# Mutating a nanobody against a Mov34/MPN/PAD-1 family protein

How can a binder cover exposed hydrophobic side chains while accommodating the charges beside them? This site on a Mov34/MPN/PAD-1 family protein from Bacillaceae poses that problem, mixing phenylalanine, methionine and isoleucine with lysine and arginine. Every structure and binding outcome here comes from computation, not experiment.

Target sequence: MRNNKLTLIQVAHDELLEHCRSELPYEACGIVSGVNNTVISVWKLKNEIKSEKRYFVSKETVQQIFSEISCKGEDVLGIYHSHPKTSPVPSKFDLMNHPYQQVKMIIVSLKRKEPVIKCYEIVNQKFLETTLIVN

Starting nanobody: QVQLQESGGGLVQAGGSLRLSCAVSGIDISDYVMYWYRQAPGKQRELVAIIFDDGDTYYADSAKGRFTISRDNTKNTVYLQMDNLKPEDTAVYYCNAKAYYNDYWGQGTQVTVSS

In silico complex, binder last:
């Protein structure tokens, strides 16, 4: 089955947004997991750099969270970060920093009063917007 | 084949300075984010400094004001200038290059700061 969409349950969507807002003015980041392309868990990560433009999380931290997700019986579905002041379009750094092709990139733009969330598939250093559904 | 080779470590008295170099072959560092990490005995590896592909920098709190990361893209080399060294800076220092799904590490250079 083509993996053209990602669904977030309302609780996960709200938790993700609240985390991104709580880290302002800095970029927030985290991992989302679930089953059958439906996100049911949000794993908030500490951005190891205090930057309004970039995030960084060590490979060891990511691997530990991936292990915890697997133990919970879920799949890693996406990695999210926020853009406090820019549109929800991946930067060159976002593409360079994205850890796996099979994992969606989710960007929350807080540039405007109303947040904008976009979801992307990352293939060969390119991005393609995919459908994001909140249920 | 990609190789990152650190040099410039050694033994230095507290308050002294060292300059680490990371000579890189097999990739063009201008396309990479370059990192310095360190690992003291019995501790986890920790981030020290980052120089991004656009030249912007970041420093861990322990390094701010004392360490300076820089790069020379024409020599394909990254540097870490370490000033006012303290015994707690004693560690193996590692150079790391990361872009997309590529993650390359050097073998490390020992820095020992005596009191």
């Amino acid at each position: 089955m083509r993996n053209n969409k990602l669904t977030l349950i309302q609780v996960a969507h709200d938790e993700l947004l609240e985390h991104c807002r709580s880290e302002l003015p800095y970029e927030a980041c985290g991992i989302v997991s679930g089953v059958n392309n439906t996100v049911i868990s949000v794993w908030k990560l500490k951005n190891e750099i205090k930057s309004e433009k970039r995030y960084f999380v060590s490979k060891e931290t990511v691997q530990q969270i991936f292990s915890e997700i697997s133990c919970k019986g879920e799949d890693v579905l996406g990695i999210y970060h926020s853009h406090p002041k820019t549109s929800p379009v991946p930067s060159k750094f976002d593409l360079m920093n994205h850890p796996y092709q099979q994992v969606k990139m989710i960007i929350v733009s807080l540039k405007r009063k109303e947040p904008v969330i976009k979801c992307y598939e990352i293939v060969n250093q390119k991005f393609l917007e995919t459908t994001l559904i909140v249920n | 084949q990609v190789q990152l080779q650190e040099s410039g470590g050694g033994l230095v008295q507290a308050g002294g300075s060292l300059r680490l170099s990371c000579a890189v072959s097999g990739i063009d560092i201008s396309d990479y984010v370059m990192y310095w990490y360190r690992q003291a005995p019995g501790k986890q590896r920790e981030l020290v400094a980052i120089i991004f592909d656009d030249g912007d920098t970041y420093y861990a709190d322990s390094a701010k004001g004392r360490f300076t990361i820089s790069r020379d893209n024409t020599k394909n080399t990254v540097y870490l200038q370490m000033d006012n060294l303290k015994p707690e800076d004693t560690a193996v220092y590692y150079c790391n290059a990361k872009a997309y799904y590529n993650d390359y590490w050097g073998q490390g250079t020992q820095v020992t700061v005596s009191s």

Numbering runs sequentially along each chain and follows no antibody scheme. Residues belong to the binder unless assigned to the target. Each variant is made from, and compared with, the best design so far, called the template.

## Aspartate 53 to glutamate

Q: In CDR2, Asp53 forms a salt bridge with target Lys92 and lies against target Met96. What does a longer acid do?

A: The variant is expected to be a weaker binder. It has no reliable modelled position on the target, so the cause is unclear.

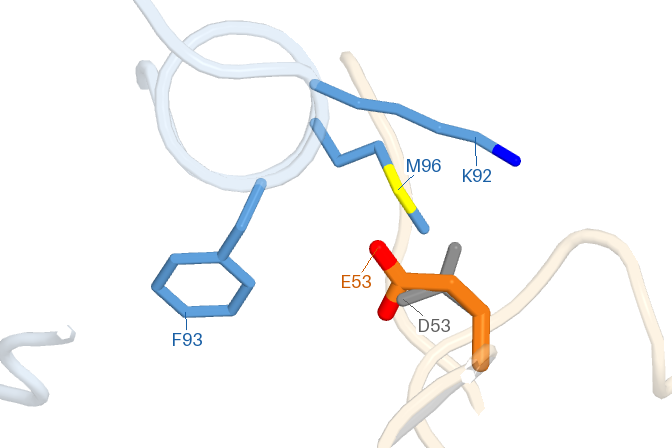
Aspartate 53 to glutamate, overlaid on the template, with the old side chain gray, the new one orange, and target Lys92, Phe93 and Met96 blue. Throughout, dashed lines are the polar contacts of just the one model drawn; a bond that most other predictions lack is treated as absent in the text.

## Alanine 99 to serine, tyrosine 101 to asparagine

Q: In CDR3, Ala99 grazes target Met96, and Tyr101 meets target Pro99, Tyr100 and Gln101. How do small polar replacements fare?

A: A weaker binder is expected. Its placement is uncertain, though reduced hydrophobic contact may contribute.

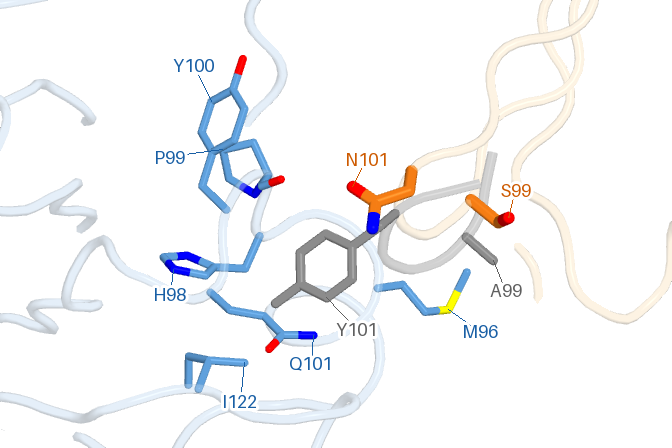
Alanine 99 to serine and tyrosine 101 to asparagine, near target Met96 and Pro99.

## Threonine 57 to isoleucine

Q: Thr57 in CDR2 has no lasting target contact. Does a hydrophobic replacement matter?

A: Predicted binding is about the same, and the template stays. Ile57 also lacks a steady partner. Asp56 gains a salt bridge to target Lys53 while Asp103 loses one to target Lys59, and these may cancel.

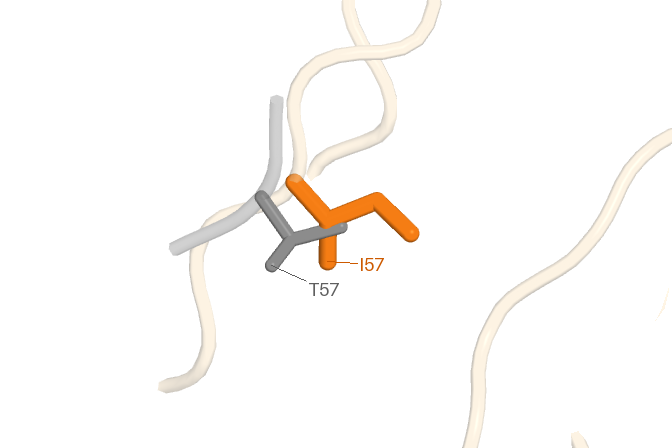
Threonine 57 to isoleucine, with no target residue close enough to draw.

## Tyrosine 32 to lysine, phenylalanine 52 to methionine

Q: Tyr32 in CDR1 brushes target Met96, while Phe52 in CDR2 rests against target Arg54 and Phe93. What if flexible chains replace both rings?

A: This is expected to be a weaker binder. No dependable complex emerges, and either mutation could be responsible.

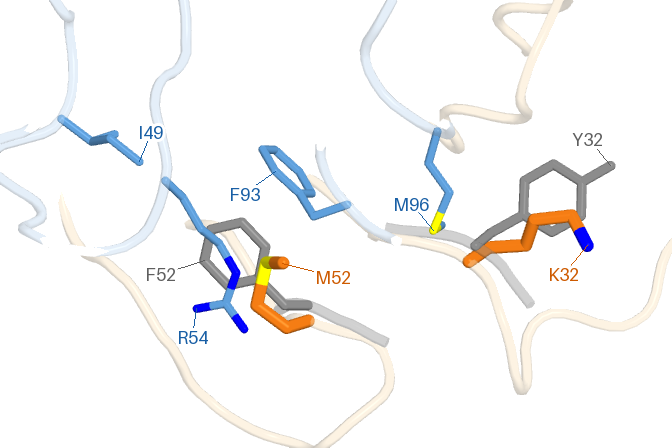
Tyrosine 32 to lysine and phenylalanine 52 to methionine, overlaid near target Arg54, Phe93 and Met96.

## Aspartate 54 to tyrosine, tyrosine 101 to lysine

Q: Asp54 in CDR2 pairs with target Arg54, and Tyr101 covers target Pro99 and its neighbours. What follows from removing an acid and adding a base?

A: The prediction is a weaker binder, of uncertain orientation. A more positive surface may suit this basic site poorly.

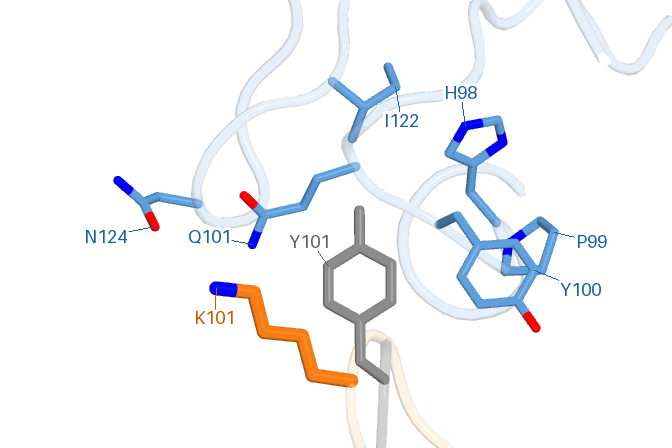
Tyrosine 101 to lysine, overlaid near target Pro99, Tyr100 and Gln101.

## Tyrosine 35 to phenylalanine, phenylalanine 52 to tyrosine

Q: Tyr35 in CDR1 touches target Phe56, and Phe52 touches target Arg54 and Phe93. What if one ring loses a hydroxyl and the other gains one?

A: Expect a weaker binder. Its contacts are unresolved, but keeping both positions aromatic is apparently insufficient.

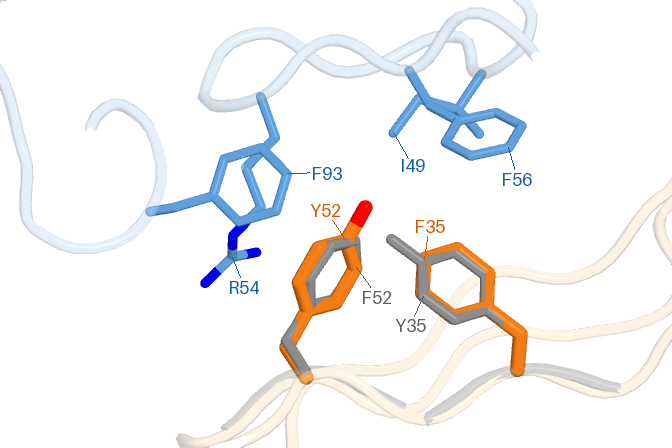
Tyrosine 35 to phenylalanine and phenylalanine 52 to tyrosine, overlaid near target Arg54, Phe56 and Phe93.

## Phenylalanine 52 to isoleucine, tyrosine 58 to phenylalanine

Q: Phe52 meets target Arg54 and Phe93. Tyr58, also in CDR2, touches target Ile49 and hydrogen-bonds to the backbone of target Glu48. How does trimming both fare?

A: The pair is expected to give a weaker binder, with no settled geometry. Lost ring packing or a lost hydrogen bond could explain it.

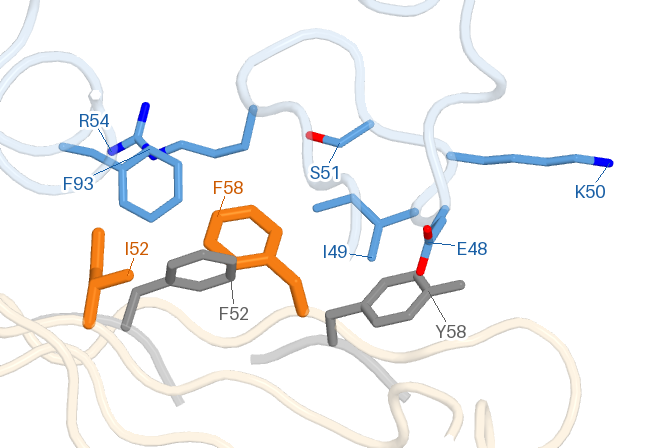
Phenylalanine 52 to isoleucine and tyrosine 58 to phenylalanine, near target Glu48, Ile49, Arg54 and Phe93.

## Phenylalanine 52 to isoleucine, tyrosine 100 to phenylalanine

Q: Tyr100 in CDR3 contacts target Leu95, Met96 and Gln125, and shares a backbone hydrogen bond with that methionine. What if it loses its hydroxyl while Phe52, beside target Phe93, loses its ring?

A: Again a weaker binder is predicted, without a trustworthy placement. Ile52 is shared with the previous variant, making it a suspect, though neither isolates it.

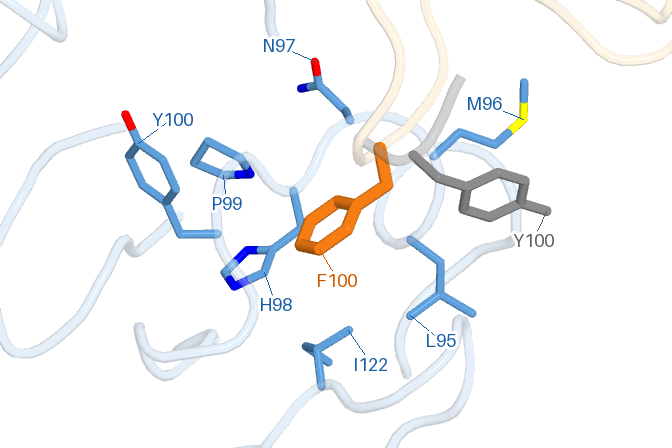
Tyrosine 100 to phenylalanine, overlaid near target Leu95 and Met96.

## Aspartate 31 to methionine, phenylalanine 52 to proline

Q: Asp31 in CDR1 skims target Met96, and Phe52 leans on target Arg54 and Phe93. What do these nonpolar replacements do?

A: They are expected to make a weaker binder. The complex is poorly defined, but proline removes the aromatic face and might distort CDR2.

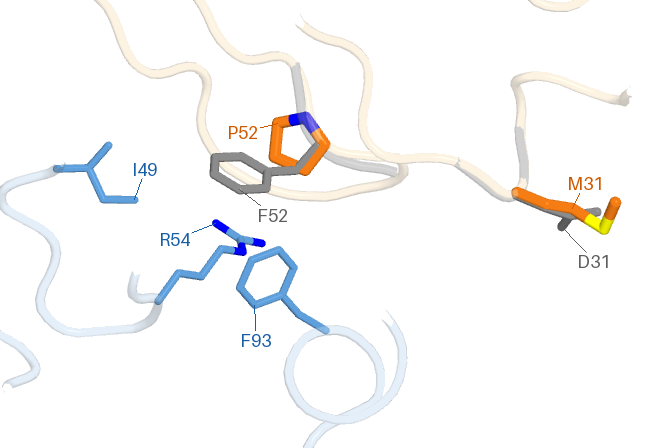
Aspartate 31 to methionine and phenylalanine 52 to proline, overlaid near target Arg54 and Phe93.

## Tyrosine 35 to tryptophan, aspartate 54 to serine

Q: Tyr35 contacts target Phe56, and Asp54 bridges to target Arg54. How do a larger ring and a neutral side chain fare?

A: A weaker binder is the expectation, with no clear docking. Crowding and the missing charge are both plausible causes.

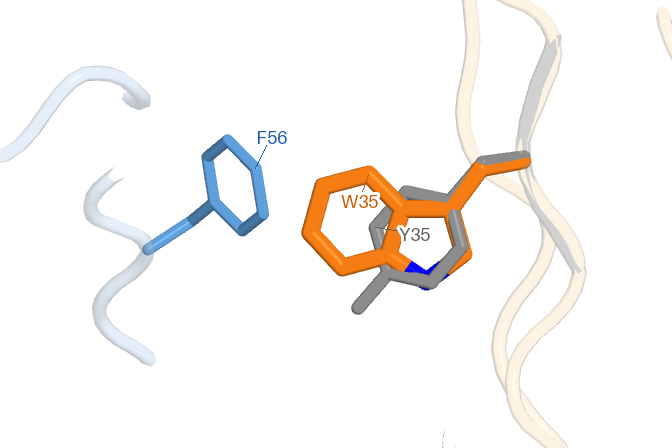
Tyrosine 35 to tryptophan, overlaid near target Phe56.

## Tyrosine 58 to tryptophan

Q: Tyr58 bonds to the backbone of target Glu48 and touches target Ile49. What does an indole do here?

A: This variant is expected to be a stronger binder and becomes the template. Trp58 lies against target Ile49 and hydrogen-bonds to its backbone, while Asp56 gains a salt bridge to target Lys53. The indole probably suits this loop by offering a broader surface while retaining a hydrogen-bond donor.

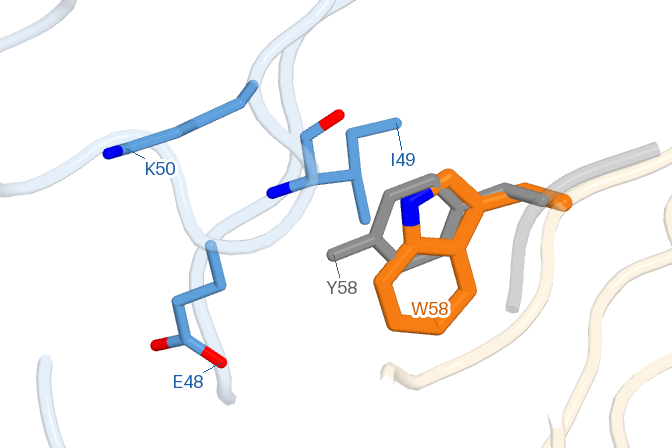
Tyrosine 58 to tryptophan, near target Glu48, Ile49 and Lys50.

## Lysine 98 to arginine, tyrosine 101 to threonine

Q: In CDR3, Lys98 just reaches target Phe56, and Tyr101 spans target Pro99, Tyr100 and Gln101. What if one grows and the other shrinks?

A: A stronger binder is expected, and both mutations join the template. Arg98 settles against target Phe56, and Thr101 keeps the contact with target Pro99. Arginine's flat guanidinium may suit the aromatic ring, but the two effects cannot be separated.

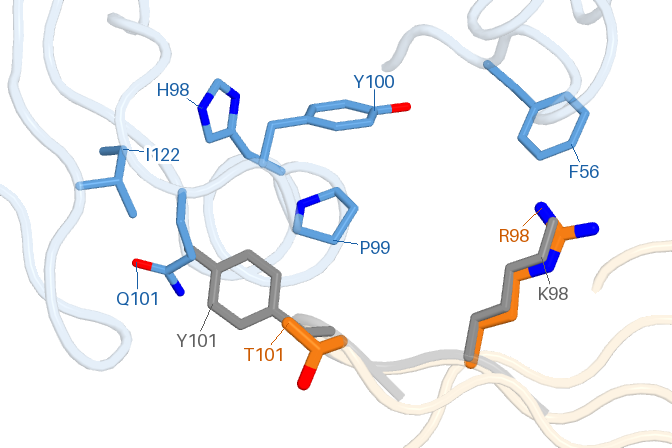
Lysine 98 to arginine and tyrosine 101 to threonine, near target Phe56 and Pro99.

## Aspartate 54 to serine, tyrosine 100 to isoleucine

Q: Asp54 pairs with target Arg54, and Tyr100 meets target Leu95, Met96 and Gln125. What happens without that acid and ring?

A: The variant is expected to be a much weaker binder and cannot be placed reliably. Losing the salt bridge, the ring's packing or both may be why.

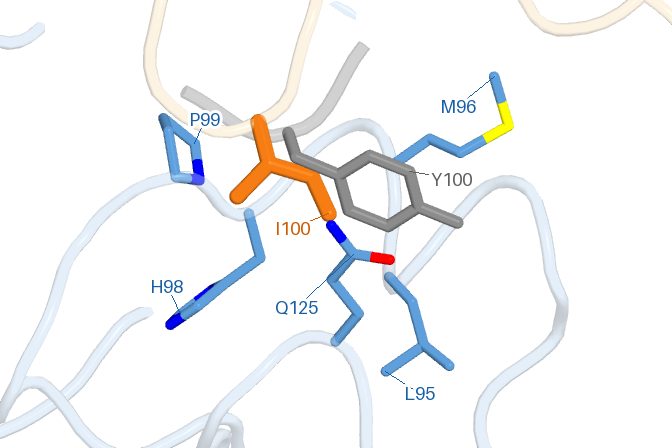
Tyrosine 100 to isoleucine, overlaid near target Leu95, Met96 and Gln125.

## Phenylalanine 52 to tryptophan, tyrosine 100 to arginine

Q: Phe52 sits against target Arg54 and Phe93, and Tyr100 against target Leu95 and Met96. What do added bulk and charge bring?

A: A far weaker binder is predicted, with unresolved contacts. Tryptophan may not fit, or arginine may match the hydrophobic patch poorly.

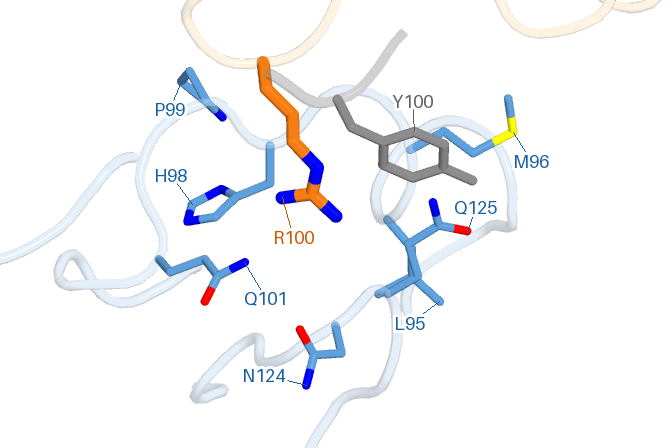
Tyrosine 100 to arginine, near target Leu95, Met96 and Gln125.

## Phenylalanine 52 to leucine

Q: Phe52 contacts target Arg54 and Phe93. How does an aliphatic side chain compare?

A: This mutation alone is expected to give a much weaker binder. No convincing complex emerges. Since larger and more polar rings also appeared in variants predicted to be weaker, the site probably favors phenylalanine's particular size and flat, nonpolar shape.

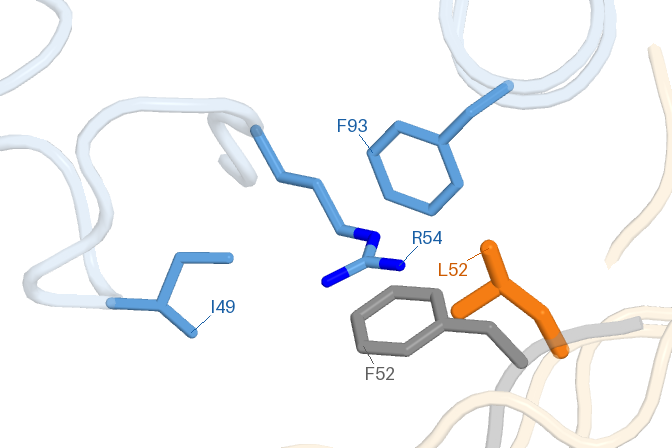
Phenylalanine 52 to leucine, near target Ile49, Arg54 and Phe93.

## Tyrosine 35 to phenylalanine

Q: Tyr35 rests on target Phe56. What does removing its hydroxyl do?

A: Expect a far weaker binder, with no secure placement. The hydroxyl seems important, although the packing contact does not explain why.

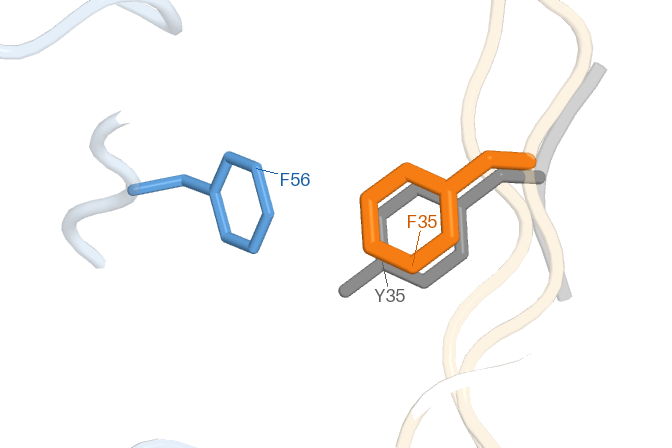
Tyrosine 35 to phenylalanine, near target Phe56.

## Arginine 98 to asparagine, tyrosine 100 to asparagine

Q: Arg98 touches target Phe56, and Tyr100 touches target Leu95, Met96 and Gln125. How do short amides fare?

A: They are expected to produce a much weaker binder. Its geometry is uncertain, but asparagine may be too short and polar for these surfaces.

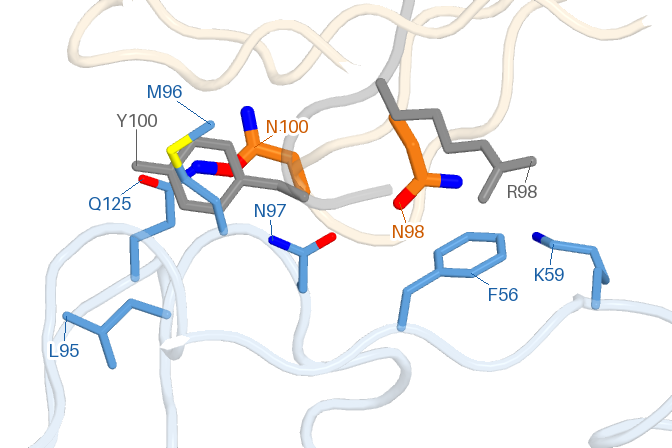
Arginine 98 and tyrosine 100 to asparagine, near target Phe56, Leu95 and Met96.

## Valine 33 to isoleucine, aspartate 53 to glutamate

Q: Val33 in CDR1 touches target Phe93, while Asp53 bridges to target Lys92 and meets target Met96. What if each gains a carbon?

A: The result is expected to be a stronger binder, and both mutations are kept. Ile33 reaches target Met96 as well as Phe93. Glu53 still touches target Met96 but loses the salt bridge. Glutamate alone was predicted to weaken binding, so isoleucine's added packing is a plausible cause, though the template has also changed since then.

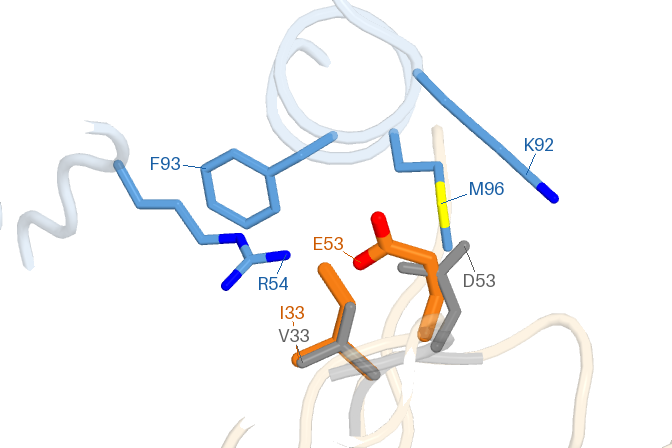
Valine 33 to isoleucine and aspartate 53 to glutamate, near target Lys92, Phe93 and Met96.

## What this target wants from a binder

This last variant is the best overall and is expected to be a far stronger binder than the starting nanobody. It carries Ile33, Glu53, Trp58, Arg98 and Thr101, and its interface is confidently modelled.

Final sequence: QVQLQESGGGLVQAGGSLRLSCAVSGIDISDYIMYWYRQAPGKQRELVAIIFEDGDTWYADSAKGRFTISRDNTKNTVYLQMDNLKPEDTAVYYCNARAYTNDYWGQGTQVTVSS

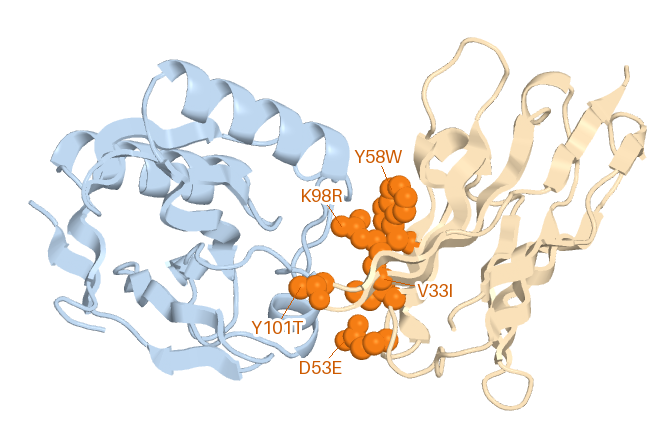
The final complex, with the target pale blue, the binder pale orange and the mutated side chains as orange spheres.

The predictions favor an aromatic core: Phe52 against target Arg54 and Phe93, Tyr35 against target Phe56, and Tyr100 against target Leu95, Met96 and Gln125. Around it they favor extended hydrophobic contact, with Trp58 on target Ile49 and Ile33 on target Phe93 and Met96. Framework Leu47 also meets target Phe56, and the small Thr101 suffices at target Pro99. The Trp58 hydrogen bond and Arg98 packing are not among the final contacts, so both are less certain.

Acids complement the target's bases: Asp54 pairs with target Arg54, Asp56 with target Lys53 and Arg54, and Asp103 with target Lys59. The bridge to target Lys92 appears dispensable in the final design.

The predictions argue most directly against replacing Phe52 or removing the Tyr35 hydroxyl. They also disfavor replacing binder Asp54 or Tyr100, although that evidence comes only from paired mutations.